The nanobody covered a patch of a DUF4406 domain-containing protein from a Chloroflexota bacterium where a helix lay beside beta strands and their adjoining loops. This surface mixed acidic and basic side chains with small and hydrophobic ones.

Target sequence: MKRVYLATPITSVPETQRQTIVRWCHWYIQNALADKDVFCPAIEYDTRWANGPAQTEDDLIAIRDRSWAKLDSSDELHVLHPDLSTNAAIEFGYAMGLNLEKVVVIAFAEWLKGTLKNYRLRLLMHKSTVEFKSHSLAELGLVSTNH

Starting nanobody: QVQLVESGGGLVQAGGSLRLSCAVSGRTDSITAYGWFRQAPGKEREFVATILRKSGITLYADSVKGRFTISRDTAKNMVFLQMNSLKIEDTALYYCAVVDSFLSDIPVREEEYDYWGQGTQVTVSS

Backbone model:
């Protein structure tokens, strides 16, 4: 079974965007990654981001070390909107330095005006193992209810 | 189905050096980390060093920091432990081990390691 790290912006976006991202994470895991062993910080460590800040600098170091161990042991990185989160962008850059089988960069069409604007992130996408996908936010609303 | 074979152990005087080797064979594509452990007579097996497969990030037990170096030859599926400035308390049976799973953190506990070699003896004399 392939091991997948699913990275997303969490604390760097407004709450309504965060709720949309979490709903998308559940959908994406169930629909695109159903046959894979997925680690998703947005789902796994939500209390770390929403309800319990790191208590010390040692706590922050431990959280970082766990995240990097997870990435190191992953076969694939799937990263949503690395342009909206310093942490997601760092994880993307770290994963590009690793020799992962596959890296997928995902954006919501409604949040992305044209192309991913960050020039340095676009340079990191030059490897042949990197894919870009655009998803419509309408899928998130229309999949659950059709208003 | 991973097999590990350690070599390079032996008798060495205190202050001396040894290099241990570990040949890793079988289904190696899913290995995520490599480690060395040691067991002195009458003691629990203890962590010595680990190296992560992809990044090459290393971590050492405090007792060996600055004296021991873990490394890999990825082309030959080999793991090494260079042991310098050896002390009498370094006398132990040394084991190579690998992790074949998603890592929760940097793997320093023996229960995190899935496959083990039979060990190679290192004896440090005065």
């Amino acid at each position: 079974m392939k091991r997948v790290y699913l990275a997303t912006p969490i604390t760097s976006v407004p709450e309504t965007q965060r709720q949309t991202i979490v709903r998308w994470c559940h959908w994406y895991i169930q629909n695109a990654l159903a046959d894979k062993d997925v680690f998703c910080p947005a789902i796994e460590y939500d209390t770390r981001w929403a309800n319990g800040p790191a208590q010390t600098e040692d706590d922050l170091i431990a959280i970082r070390d766990r995240s990097w161990a997870k990435l190191d042991s992953s076969d694939e990185l799937h990263v949503l909107h690395p342009d909206l989160s310093t942490n997601a962008a760092i994880e993307f850059g770290y994963a590009m330095g690793l020799n992962l089988e596959k890296v997928v960069v995902i954006a919501f069409a409604e949040w992305l005006k044209g192309t991913l604007k960050n020039y340095r992130l676009r340079l990191l996408m030059h490897k042949s193992t990197v894919e870009f996908k655009s998803h419509s936010l309408a899928e998130l609303g229309l999949v659950s209810t059709n208003h | 189905q991973v097999q590990l074979v350690e070599s390079g152990g032996g008798l060495v005087q205190a202050g001396g050096s040894l290099r241990l080797s570990c040949a890793v064979s079988g289904r190696t594509d899913s290995i995520t980390a490599y480690g060395w452990f040691r067991q002195a007579p009458g003691k629990e097996r203890e962590f010595v060093a680990t190296i992560l497969r992809k990044s090459g990030i290393t971590l050492y037990a405090d007792s060996v920091k600055g004296r021991f170096t873990i490394s890999r030859d990825t082309a030959k599926n080999m793991v090494f432990l260079q042991m310098n400035s050896l002390k009498i308390e370094d006398t132990a049976l040394y084991y190579c081990a690998v992790v074949d799973s998603f890592l929760s953190d940097i793997p320093v506990r023996e229960e995190e390691y899935d496959y083990w070699g039979q060990g190679t003896q290192v004896t440090v004399s005065s």

All structures and effects on binding described here were computational predictions, and none was measured. Residues are numbered sequentially along each chain, without an antibody numbering scheme. Each variant was built on, and compared with, the best design up to that point, called the template.

## Variant 1: Phe102Leu

Phe102Leu, in the binder's CDR3, sharply decreased predicted affinity. The phenylalanine had lain between the target's strands (Arg3, Val4, Asp37, Phe39) and the end of its helix (Lys70, Ser73, Ser74). With leucine, the nanobody could not be placed reliably. Leucine is hydrophobic but smaller and lacks a flat ring, so it probably could not span this site.

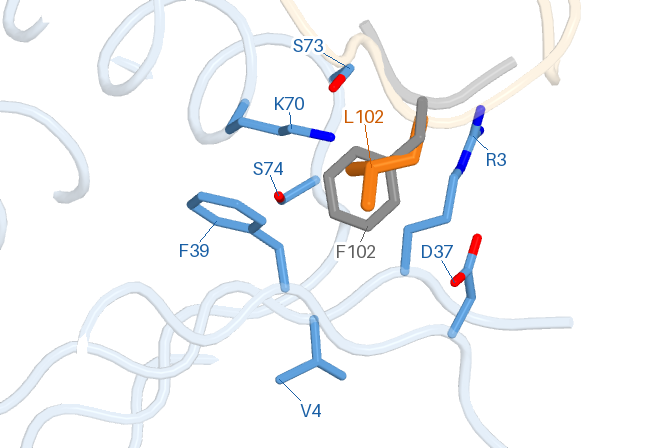
Phe102Leu is shown with the old side chain in gray, the new one in orange and target residues, including Arg3, Phe39 and Lys70, in blue. These views use one predicted model apiece and draw its polar contacts as dashes; the description keeps to bonds found in a majority of the models.

## Variant 2: Leu103Val

The neighboring change, Leu103Val, ranked far below the template. Leucine had rested against target Ala69 and Ser73 while its backbone hydrogen-bonded to Lys70 and Ser73. No dependable complex emerged for valine, whose shorter, beta-branched side chain may have reached the helix poorly or disturbed that backbone.

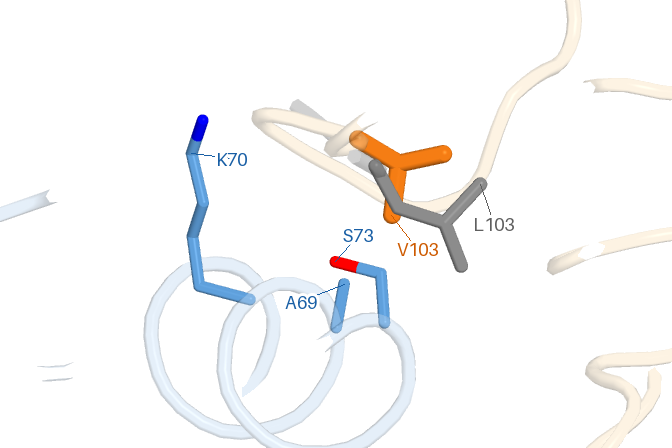
Leu103Val is shown beside target Ala69, Lys70 and Ser73.

## Variant 3: Phe102Tyr

Phe102Tyr was predicted to be deleterious, though less so than leucine. The ring that had contacted target Arg3, Phe39 and Lys70 remained, yet the binding geometry became uncertain. A hydroxyl at the ring's tip may have been hard to accommodate there.

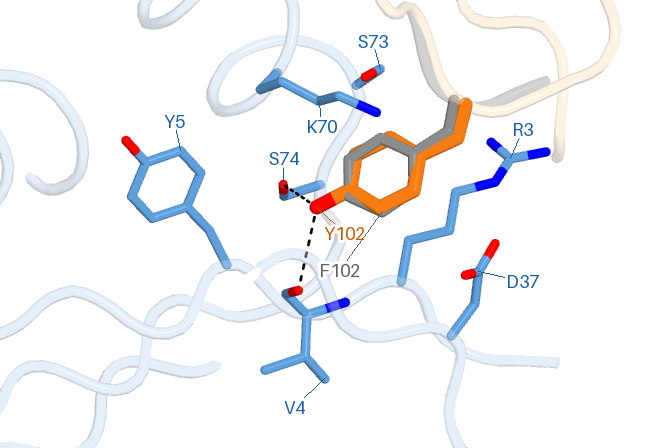
Phe102Tyr is drawn among target residues including Arg3, Tyr5, Asp37 and Lys70.

## Variant 4: Ser30Gly

In CDR1, Ser30Gly was predicted to be neutral and was not kept. Both serine and glycine hydrogen-bonded to target Arg3 through the backbone, which suggested that the serine side chain contributed little.

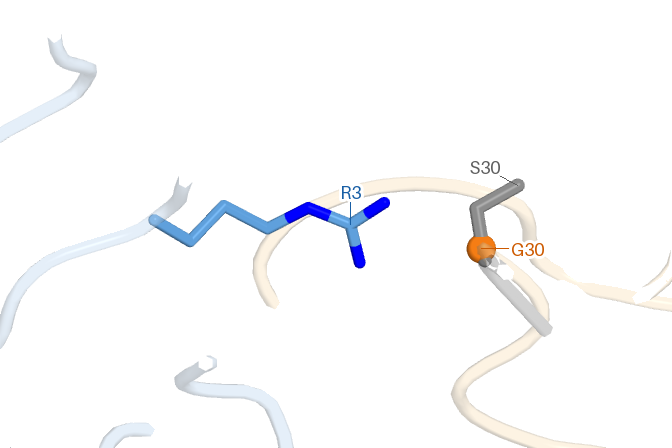
Ser30Gly appears next to target Arg3.

## Variant 5: Phe102Gln and Leu103Ser

With Phe102Gln and Leu103Ser together, the modelled interface deteriorated severely. Polar side chains replaced the CDR3 pair that had covered target Phe39, Ala69 and Ser73, and no trustworthy pose remained. Loss of hydrophobic burial was a likely cause, although the two effects could not be separated.

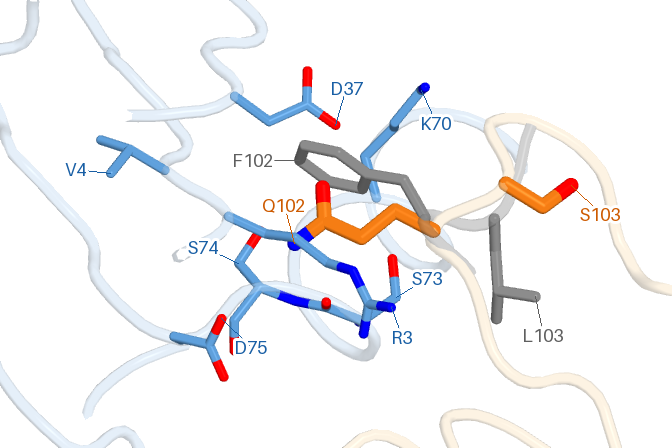
Phe102Gln and Leu103Ser are laid onto the template's pose, near target Arg3, Asp37, Lys70 and Ser73.

## Variant 6: Leu52Phe and Asp105Tyr

Pairing Leu52Phe in CDR2 with Asp105Tyr in CDR3 gave a variant that scored below the template. Binder Leu52 had leaned on target Asp72, and binder Asp105 on target Arg66. The new rings could not be located with confidence. Either might have crowded the helix, and tyrosine also removed a negative charge near Arg66.

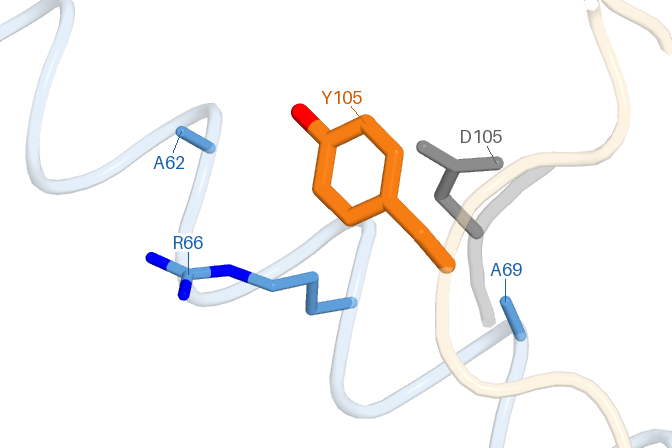
Asp105Tyr is shown with target Ala62, Arg66 and Ala69.

## Variant 7: Phe102Ser and Ser104Asp

Phe102Ser combined with Ser104Asp ranked far lower. Binder Ser104 had only grazed target Arg66 and Lys70, whereas Phe102 had been extensively engaged. The variant had no reliable placement. Losing the ring could plausibly explain the fall, so the pair revealed little about aspartate itself.

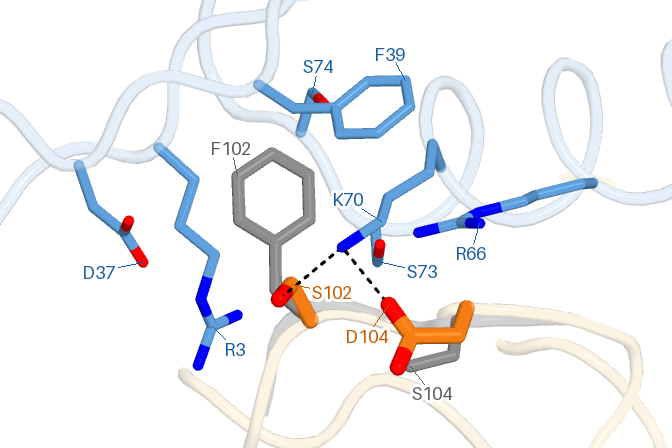
Phe102Ser and Ser104Asp are drawn with target residues including Arg3, Phe39, Arg66 and Lys70.

## Variant 8: Phe102His

For Phe102His, predicted affinity decreased steeply. The phenylalanine's contacts between the target's strands and helix gave way to an ill-defined complex. Histidine is aromatic but smaller and more polar, suggesting that the site needed a broad hydrophobic face as well as flatness.

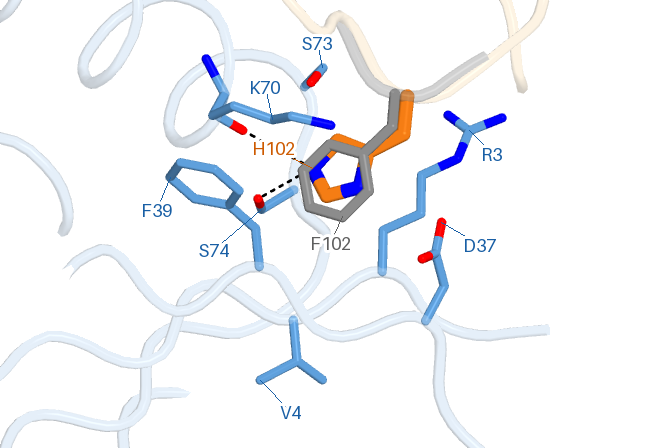
Phe102His is shown amid target Arg3, Val4, Asp37, Phe39 and Lys70.

## Variant 9: Ile57Arg

Ile57Arg, in CDR2, increased predicted affinity, and this variant replaced the starting design as the template. Isoleucine had merely brushed target Tyr94, whereas arginine formed a salt bridge with Asp65 on the helix. The charge pair apparently outweighed the loss of a hydrogen bond from the binder's Leu103 backbone to target Lys70.

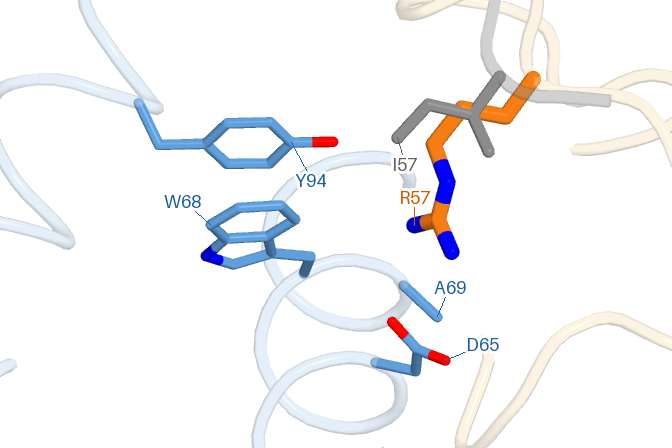
Ile57Arg appears with target Asp65, Trp68, Ala69 and Tyr94.

## Variant 10: Leu52Asn and Arg53Asn

The CDR2 changes Leu52Asn and Arg53Asn were together predicted to be strongly deleterious. Leucine had sat against target Asp72, which the arginine scarcely reached, and the new pose was uncertain. Lost leucine packing or an altered loop shape could have been responsible, but neither change was tested alone.

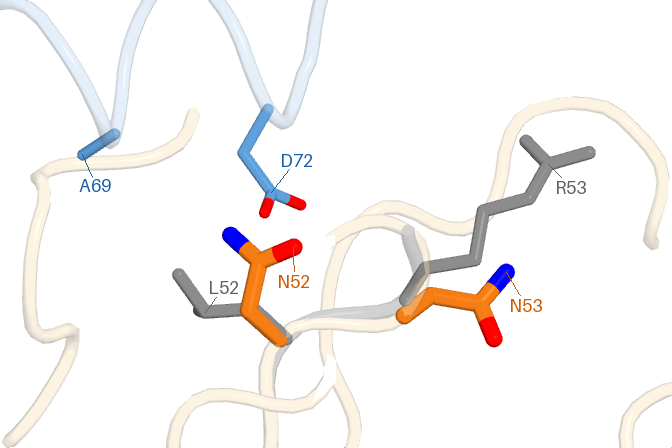
Leu52Asn and Arg53Asn are overlaid on the template's pose beside target Ala69 and Asp72.

## Variant 11: Asp100Pro and Leu103Val

A variant carrying Asp100Pro and Leu103Val scored far below the template. Binder Asp100 had held target Arg3 through a salt bridge and a backbone hydrogen bond, while Leu103 covered target Ala69 and Ser73. No convincing arrangement replaced these contacts. Proline removes the charge and constrains the backbone, but valine alone had already been very costly on the earlier template, leaving proline's share unknown.

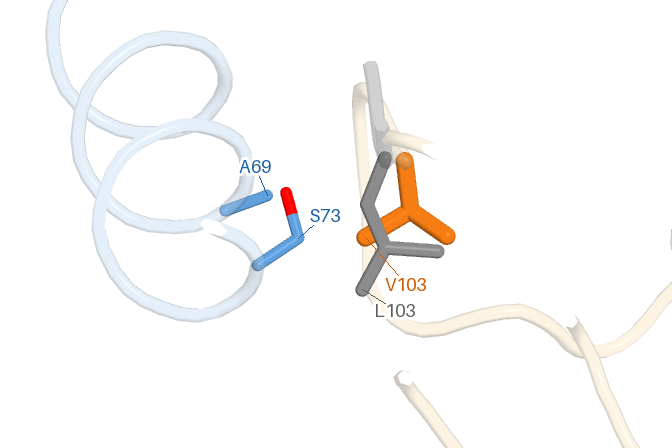
Leu103Val is drawn against target Ala69 and Ser73.

## Variant 12: Lys54Arg and Ser104Asp

With Lys54Arg in CDR2 and Ser104Asp in CDR3, the modelled interface improved, and both joined Arg57 in the template. Arginine preserved the lysine's contacts with target Asp72 and Leu100, adding a salt bridge to Asp75 and hydrogen bonds to the backbone of Ser74 and Asn99. Its broad guanidinium group suits such a cluster of acceptors.

Where serine had only skimmed target Arg66, binder Asp104 formed salt bridges with Arg66 and Lys70, while binder Asp105 lost its packing against Arg66. Both changes paired opposite charges, and neither could be credited alone.

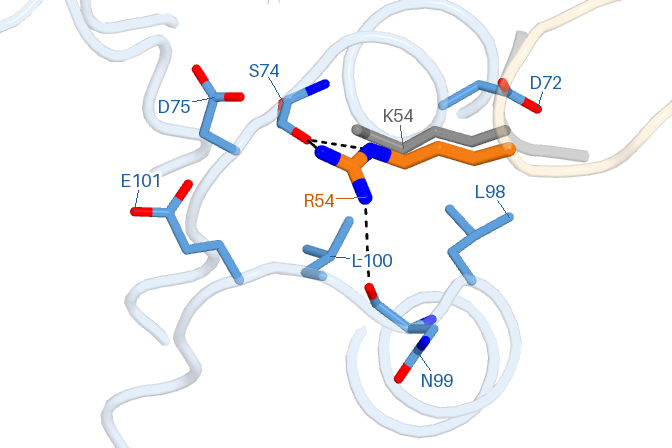
Lys54Arg is shown with target residues including Asp72, Ser74, Asp75, Asn99 and Glu101.

## Variant 13: Phe102Trp

Phe102Trp ranked higher and was carried into the template. Tryptophan kept most of the phenylalanine's contacts, giving up target Ser73 but reaching Val4 and Val38 and hydrogen-bonding to Asp37. The backbones of binder Leu103 and target Lys70 also gained a hydrogen bond. The indole probably offered a larger hydrophobic face together with a well-placed donor, a combination that tyrosine and histidine could not match.

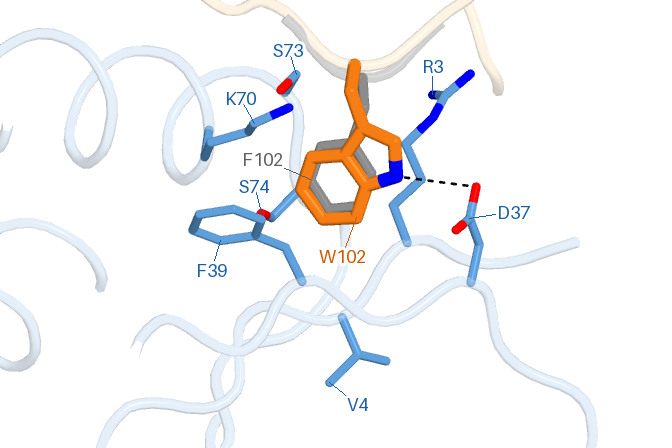
Phe102Trp is drawn among target Arg3, Val4, Asp37, Phe39 and Lys70.

## Variant 14: Asp104Gly and Asp105Ile

Asp104Gly with Asp105Ile greatly decreased predicted affinity, so neither was retained. Glycine lost the salt bridges to target Arg66 and Lys70, while position 105 stayed in marginal contact with target Ala69. Binder Trp102 traded its hydrogen bond to target Asp37 for new contacts with Lys70 and Ser73, and binder Leu103 lost its Ala69 packing and its backbone bond to Lys70. Removing negative charge beside this basic patch seemed to unsettle the loop, though the changes were not separated.

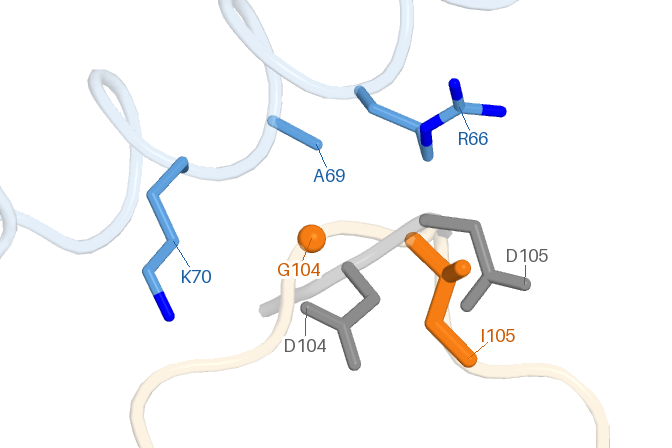
Asp104Gly and Asp105Ile appear beside target Arg66, Ala69 and Lys70.

## Variant 15: Ser101Ile

Ser101Ile, in CDR3, was predicted to be highly deleterious and was dropped. Serine had made only glancing contact with target Arg3 and Ser73, and isoleucine with Arg3 alone, so direct contacts explained little. Nearby, however, binder Asp100 lost its salt bridge to target Arg3, and binder Leu103 its backbone bond to Lys70. Binder Trp102 exchanged its Asp37 hydrogen bond for bonds to target Lys70 and Ser74. A bulky, beta-branched residue may have reshaped the loop.

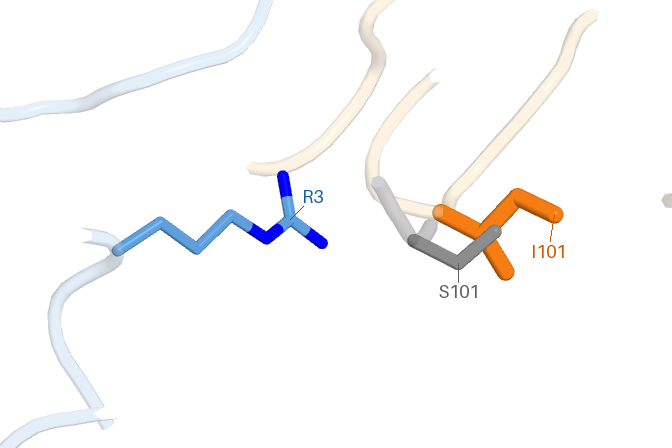
Ser101Ile is shown next to target Arg3.

## The resulting design and what the predictions favored

The best design was variant 13, carrying Lys54Arg, Ile57Arg, Phe102Trp and Ser104Asp. It ranked far above the starting nanobody, and its interface was predicted with moderate confidence.

Final sequence: QVQLVESGGGLVQAGGSLRLSCAVSGRTDSITAYGWFRQAPGKEREFVATILRRSGRTLYADSVKGRFTISRDTAKNMVFLQMNSLKIEDTALYYCAVVDSWLDDIPVREEEYDYWGQGTQVTVSS

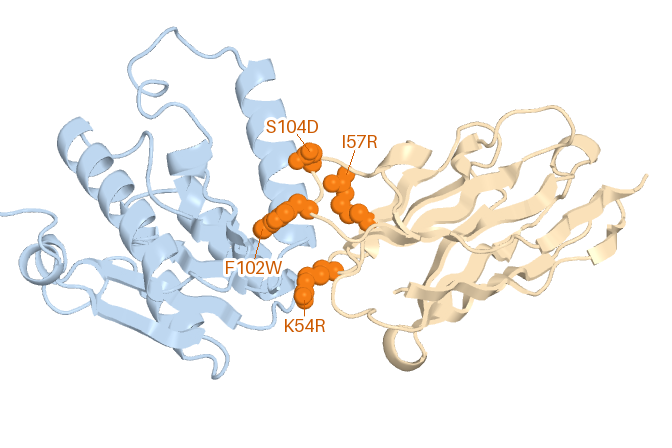
The whole final complex is shown with the target in pale blue, the binder in pale orange and the side chains that differ from the start as orange spheres.

The predictions favored a large aromatic side chain at binder position 102, between the target's strands and helix, with tryptophan ahead of phenylalanine, and leucine beside it at 103. Around this center they favored complementary charges: binder Asp100 facing target Arg3, Asp104 facing Arg66 and Lys70, and Arg54 facing Asp75 and, in the final model, Glu101. Arg54 and Asp104 were supported only as a pair. Arginine at 57 was also preferred, although its salt bridge to target Asp65 was not among the final model's contacts. Binder Leu52 and Ser55 against target Asp72, and Thr32 against Ser73, completed the interface, while position 30 appeared to need only its backbone.

The predictions argued against smaller residues or tyrosine at 102, valine at 103 and isoleucine at 101, even though position 101 hardly met the target. They also disfavored the paired changes that replaced Leu52 or stripped the acidic side chains from 104 and 105.